# Side-chain replacements in a minibinder against a SHOCT domain protein

A binder for this site on the SHOCT domain-containing protein of Methanobrevibacter faces a mixed surface. Greasy side chains lie among acidic and basic ones, spread over helices, strands and loops, and the problem is to cover the former without leaving buried charges unpaired. Here a 72-residue minibinder meets that surface with two helices.

Target sequence: MGKLSKLGFLINPNGNMPKGDIKSKNIEFDFLGLLIETKDGEENTFNGAIKLDEGSIYVEKRSRLNGKVKDSFDIDYDDINQDDIQRIADNRIQFNLADKNLLLKTLDDDMLNNFEYKLINKLTTGSFEIEEKSQLKEVILNIPEEIRKYHDLYKDGIITEEEFENKKKELLNS

Starting binder sequence: SNETPEERRRRERREKMKKEIMRDAAMLFKKMEDVKRRFFSGEITLAEVMVEMQSLNYLLAFADLAMEELSA

The two are predicted to dock like this:
Amino acid sequence: MGKLSKLGFLINPNGNMPKGDIKSKNIEFDFLGLLIETKDGEENTFNGAIKLDEGSIYVEKRSRLNGKVKDSFDIDYDDINQDDIQRIADNRIQFNLADKNLLLKTLDDDMLNNFEYKLINKLTTGSFEIEEKSQLKEVILNIPEEIRKYHDLYKDGIITEEEFENKKKELLNS
Amino acid sequence: SNETPEERRRRERREKMKKEIMRDAAMLFKKMEDVKRRFFSGEITLAEVMVEMQSLNYLLAFADLAMEELSA
């Protein structure tokens, strides 16, 4: 843990991220974290937010200084396949796109796990639906336990009611 | 070291980005000082301080994450 984030951990000693409005403003996004974009040999670093929409992956490049959106773009699910996505660490995923690479890095490994799961599901609709449904059934059987864990965090004052309800919605997959 | 030209350019670009992130972090610290000043001058409430400080601290956590990655 570095000097820059020291104050955040003092505010929320039981968590890696502070509670509050910034999480509330991002409750509709599936990924929040660092986004490193490499294009034409140039690396650029942004605060990233990604939403997995019905037909595309919506990506926001946000300012490091105020969190406002500086740029946004979509990636059509038809333009990317499962082999273009590599989990390279517990907190890192890489997208190898035709014209650029995106490195996603997070403070929240559980969020990244859920994001990856949803993304793979979006990419593998088709001939493997029966096998995927069987694997999804195993994940769904664990969902009540995960919801209870987040509810306990809410009761203990570690997360807000809104954070709990948003995570509950994520685990239930709408 | 036995660094290729491409590895040297990548290292130099990462050092430049680290400097930019440190400048942004210094700016975030200045914004935190301004939040304190505005509170003690009566311009903002304690509730507004808490919201602004949490947002700034969250942005600093991302800056730490970026520095960690660029230093790996």
């Amino acid at each position: 843990m570095g000097k820059l984030s020291k104050l955040g951990f003092l505010i929320n000693p039981n968590g890696n991220m502070p509670k509050g409005d910034i999480k509330s403003k991002n409750i509709e996004f599936d990924f929040l974290g660092l986004l490193i974009e490499t294009k034409d040999g140039e690396e650029n670093t942004f605060n990233g937010a990604i939403k997995l929409d019905e037909g595309s992956i919506y990506v926001e490049k946000r300012s490091r200084l105020n969190g406002k959106v500086k740029d946004s773009f979509d990636i059509d699910y038809d333009d990317i396949n499962q082999d273009d996505i590599q989990r390279i660490a517990d907190n890192r995923i890489q997208f190898n796109l035709a014209d650029k690479n995106l490195l996603l890095k997070t403070l929240d490994d559980d969020m990244l796990n859920n994001f990856e799961y949803k993304l793979i599901n979006k990419l593998t609709t088709g001939s493997f639906e029966i096998e995927e449904k069987s694997q999804l059934k195993e994940v769904i059987l664990n969902i009540p336990e995960e919801i209870r864990k987040y509810h306990d965090l809410y009761k203990d004052g570690i997360i807000t009611e809104e954070e709990f309800e948003n995570k509950k919605k994520e685990l239930l997959n709408s | 070291s036995n660094e290729t030209p491409e590895e040297r350019r990548r290292r130099e670009r990462r050092e430049k980005m680290k400097k930019e992130i440190m400048r942004d972090a210094a700016m975030l610290f200045k914004k935190m000082e301004d939040v304190k000043r505005r509170f003690f001058s009566g311009e903002i409430t304690l509730a507004e301080v808490m919201v602004e400080m949490q947002s700034l601290n969250y942005l600093l956590a991302f800056a730490d994450l970026a520095m960690e990655e660029l230093s790996a």

All structures and outcomes here are computed predictions, not measurements. Each mutant is compared with the template, meaning the best design so far.

## I21V

Binder Ile21, in helix 1, rests against Arg64 in a target loop. Assume it is shortened to valine. Is binding predicted to drop?

No, it is predicted to rise, and I21V enters the template. Val21 still meets target Arg64, but the binder shifts: its Met17 reaches target Glu43 and its Asn57 reaches target Phe9, while its Tyr58 leaves target Pro18. The smaller side chain may let the helices settle more comfortably.

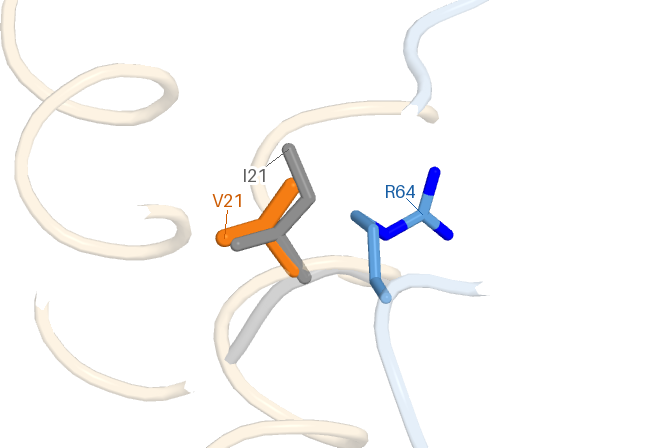
I21V beside target Arg64, with the old binder laid onto the new pose, the old side chain gray, the new one orange and target residues blue. In every panel, a dashed line is a polar contact in that particular model; the text goes by what most predictions agree on, which may be fewer bonds.

## M32K

Binder Met32, in helix 1, has no steady partner on the target. How would you characterise the effect of lysine here?

As favourable: predicted binding improves, and M32K is carried forward. Lys32 forms a salt bridge with target Asp156. Binder Lys36 gains a hydrogen bond to that aspartate's backbone, and binder Phe39 and Phe40 meet target Ile158. In exchange, binder Leu60 leaves target Leu4, and binder Asp64 loses hydrogen bonds to the backbone of target Lys3 and Ser5. The new charge pair probably draws this end of helix 1 onto the target.

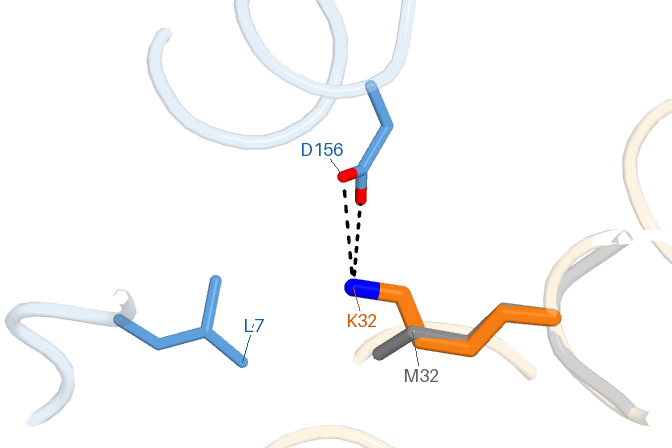
M32K with target Leu7 and Asp156, the old binder laid onto the new pose.

## Q54G

Binder Gln54, in helix 2, hydrogen-bonds to target Asn16 and lies against target Lys149. With glycine instead, does the binder become less sticky?

Yes, it is predicted to be far less sticky, so Gln54 stays. The mutant cannot be placed reliably on the target. Glycine removes the contacting side chain and tends to loosen helices, and either could be responsible.

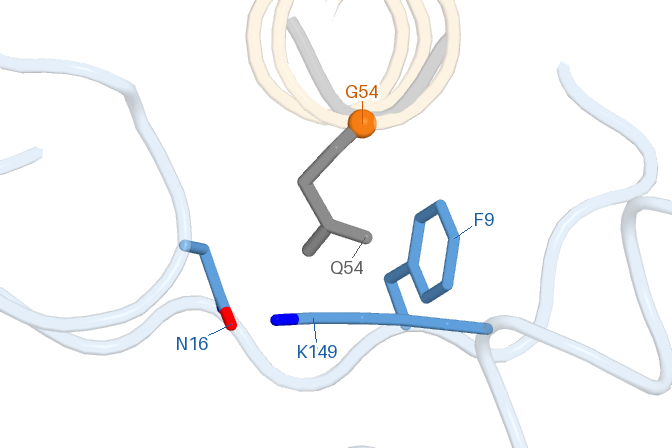
Q54G laid onto the template's pose, with target Phe9, Asn16 and Lys149.

## E68Y

Binder Glu68, late in helix 2, forms salt bridges with target Lys3 and Lys105. Briefly, what does tyrosine here do to binding?

It impairs predicted binding, and the template stands. Tyr68 only grazes target Lys105. Binder Met22 and Phe29 pick up target Leu4 and Leu7 respectively, but binder Arg13 loses its hydrogen bond to the target Gly41 backbone, and binder Glu69 leaves target Leu103. The added nonpolar contact apparently cannot repay the lost charge pairing.

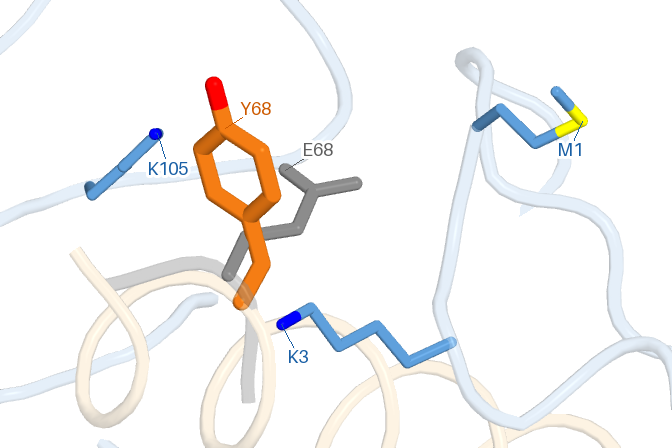
E68Y with target Met1, Lys3 and Lys105.

## M50K

Binder Met50, in helix 2, nestles against target Lys149 and Tyr150. Does the lysine mutant bind more tightly than the template?

No, modelled binding is far weaker, and Met50 is kept. No trustworthy complex emerges. A likely cause is that a positive charge now sits beside target Lys149, where a nonpolar side chain fitted.

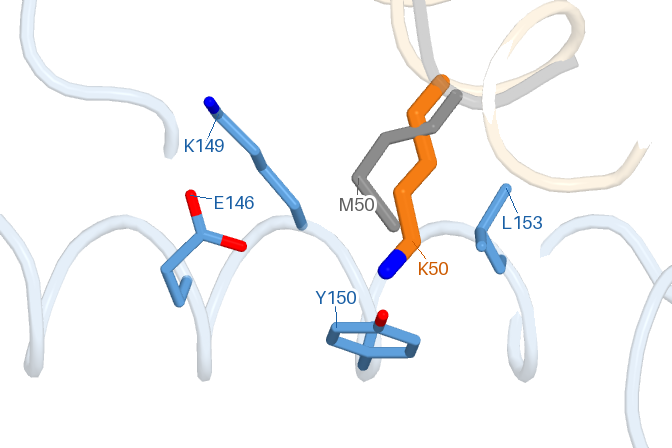
M50K laid onto the template's pose, with target Glu146, Lys149, Tyr150 and Leu153.

## L28F

Binder Leu28, in helix 1, touches Leu65 of the target loop. Should we expect phenylalanine to boost binding?

No, expect a steep decline; Leu28 remains. The binding arrangement becomes uncertain. Both side chains are hydrophobic, so the trouble is presumably the size or shape of the rigid ring.

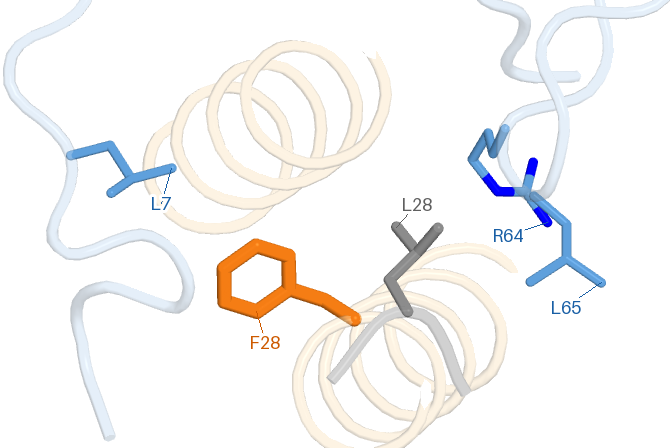
L28F laid onto the template's pose, with target Leu7, Arg64 and Leu65.

## K36N

Binder Lys36, in helix 1, lies along target Asp156 and Ile158 and hydrogen-bonds to the aspartate's backbone. Assume asparagine takes its place. Is binding predicted to drop?

Yes, it is predicted to drop sharply, and the replacement is set aside. The mutant has no dependable placement. Asparagine can donate hydrogen bonds, but it is probably too short to reach that backbone while also covering target Ile158.

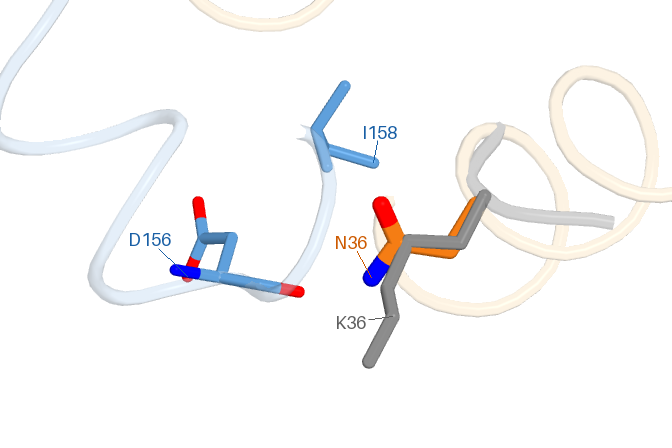
K36N laid onto the template's pose, with target Asp156 and Ile158.

## F62L

Binder Phe62, in helix 2, sits over Gly33 and Asn47 in the target's strands. What is the effect of leucine here?

It is favourable: computed binding improves, and F62L joins the template. Leu62 keeps the same partners, and farther along the helix binder Leu46 now touches target Leu153. Leucine may cover the strands with less crowding, letting helix 2 seat better.

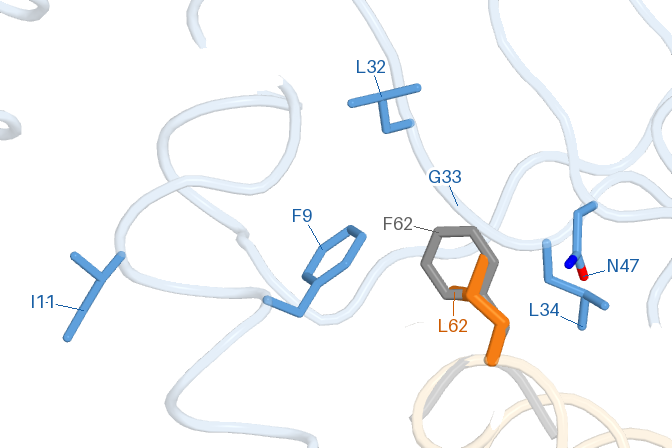
F62L with target Phe9, Ile11, Leu32, Gly33, Leu34 and Asn47.

## E68R

In this template, binder Glu68 pairs with target Lys105. With arginine instead, does the binder become less sticky?

Yes, it is predicted to be less sticky, so glutamate stays. Arg68 finds no lasting contact. Reversing the charge removes the salt bridge and may add repulsion from the lysine.

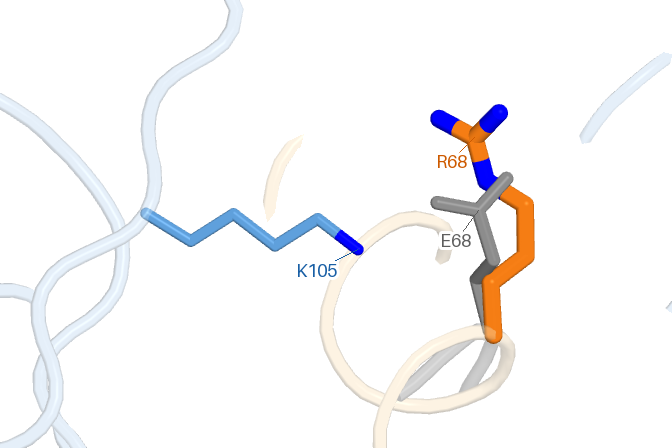
E68R with target Lys105.

## R10K

Binder Arg10, early in helix 1, now only brushes target Glu43. In brief, what does lysine here do to binding?

It has essentially no predicted effect, and the template is unchanged. Lys10 makes no steady contact, which suggests that the arginine's marginal one contributes little.

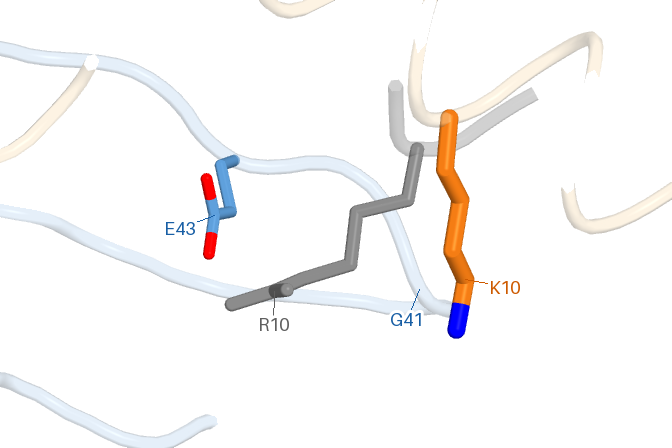
R10K with target Gly41 and Glu43.

## L62Q

Binder Leu62 covers target Gly33 and Asn47. Does a glutamine mutant bind more tightly than the template?

No, predicted binding is much weaker, and leucine is retained. Where the mutant would sit is unclear. Glutamine is roughly leucine's size, so the likely penalty is burying a polar amide without suitable hydrogen-bond partners.

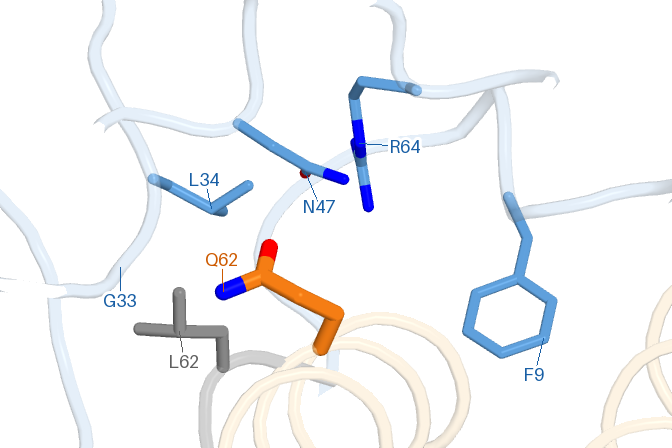
L62Q with target Phe9, Gly33, Leu34, Asn47 and Arg64.

## L62S

The same binder leucine, over target Gly33 and Asn47, now becomes serine. Should we expect a boost in binding?

No, expect a large decline; Leu62 again stays. The prediction settles on no convincing complex. Serine is small as well as polar, and together with the glutamine result this suggests that the spot needs nonpolar cover.

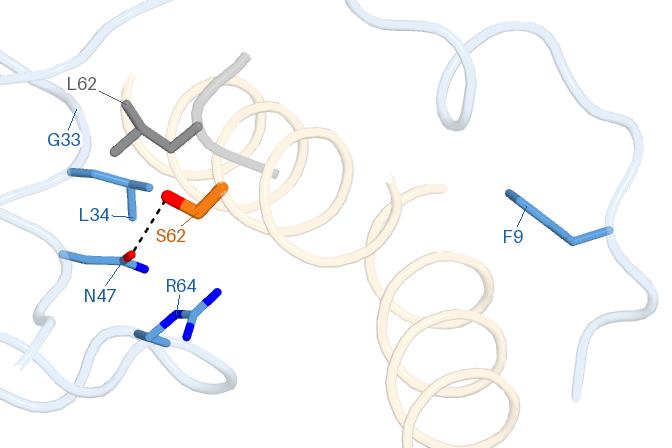
L62S with target Phe9, Gly33, Leu34, Asn47 and Arg64.

## K36Y

Binder Lys36 hydrogen-bonds to the backbone of target Asp156 and leans on target Ile158. Suppose tyrosine is introduced. Is binding predicted to fall?

Yes, it is predicted to fall, so lysine is kept. Tyr36 holds no steady contact, and its neighbours let go too: binder Lys32 loses its salt bridge to target Asp156, and binder Phe39 and Phe40 leave target Ile158. Since neither asparagine nor tyrosine substitutes, lysine's flexible reach and charged tip seem to secure this whole patch.

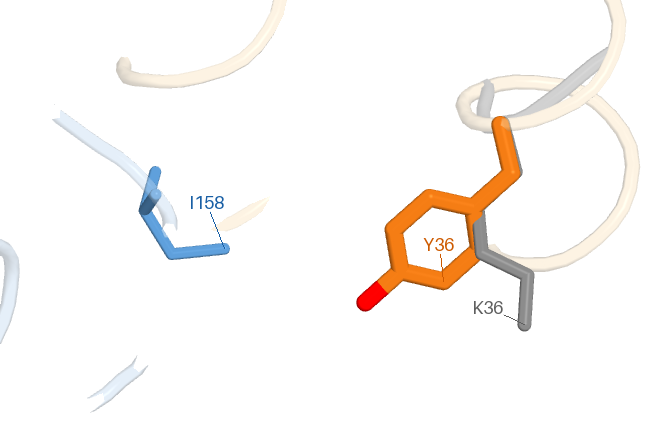
K36Y with target Ile158, the old binder laid onto the new pose.

## E68Y on the template carrying F62L

Binder Glu68, salt-bridged to target Lys105, again becomes tyrosine, now with leucine at binder position 62. How would you characterise the effect?

As strongly unfavourable: predicted binding suffers greatly, and Glu68 remains. This time the binder's position cannot be trusted. Loss of the negative charge fits every mutant at this position, though the contacts do not explain why the penalty is larger here.

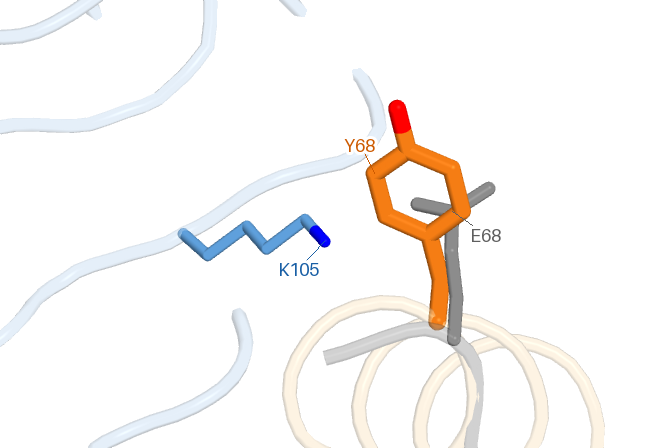
E68Y laid onto the template's pose, with target Lys105.

## D24Y

Binder Asp24, in helix 1, forms a salt bridge with target Arg64 and touches target Leu65. Does tyrosine here make the binder less sticky?

Yes, far less sticky in the prediction, and the replacement is dropped. No reliable bound arrangement is found. Tyrosine gives up the charge pair and may also crowd the target loop.

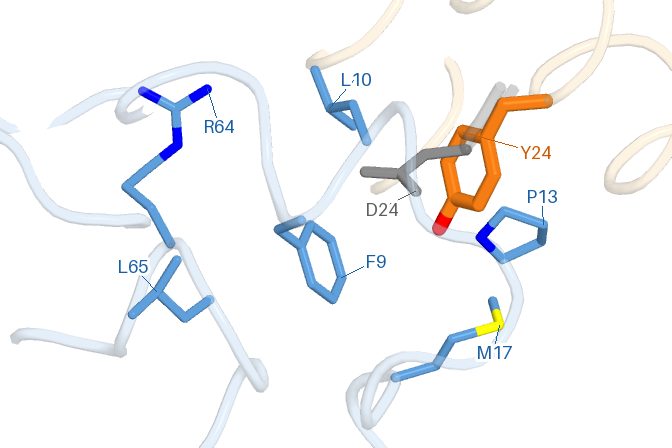
D24Y with target Phe9, Leu10, Pro13, Met17, Arg64 and Leu65.

## I21V+M32K+F62L

The best design of the series carries I21V+M32K+F62L. It is predicted to bind far better than the start, and its interface is modelled with confidence.

Final binder sequence: SNETPEERRRRERREKMKKEVMRDAAMLFKKKEDVKRRFFSGEITLAEVMVEMQSLNYLLALADLAMEELSA

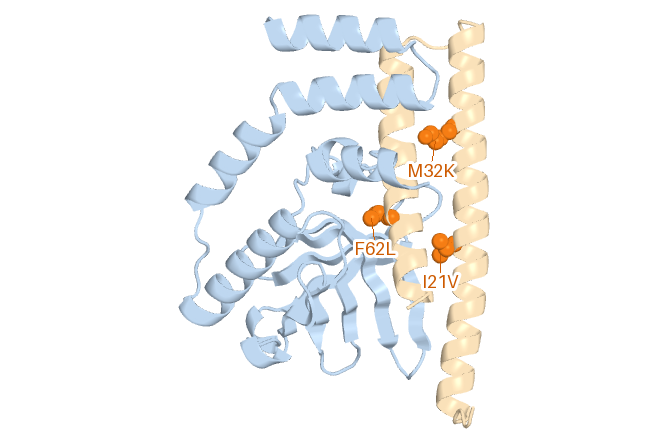
The whole final complex, with the target pale blue, the binder pale orange and the side chains of I21V+M32K+F62L as orange spheres.

## What this target wants from a binder

The predictions favour matched charges at separate patches: binder Asp24 against target Arg64, binder Glu68 against target Lys105, and binder Lys32 against target Asp156. Beside that last pair they favour lysine at binder position 36, which appears to help hold binder Phe39 and Phe40 on target Ile158.

For packing, they favour aliphatic side chains of fitting size: binder Val21 and Leu28 on the target's Arg64–Leu65 loop, binder Met50 on target Lys149 and Tyr150, and binder Leu62 over the strands. Glutamine is much preferred to glycine at binder position 54, while position 10 accepts arginine or lysine. Binder Tyr58, Leu65 and Glu69 also make broad modelled contacts, although no mutant tests them.

On the binder, the predictions argue against giving up the acids at 24 and 68, putting polar or charged side chains at 50 or 62, and shortening Lys36. They also argue against bulk for its own sake, since an aromatic ring ranks below the preferred residue at positions 24, 28, 36, 62 and 68.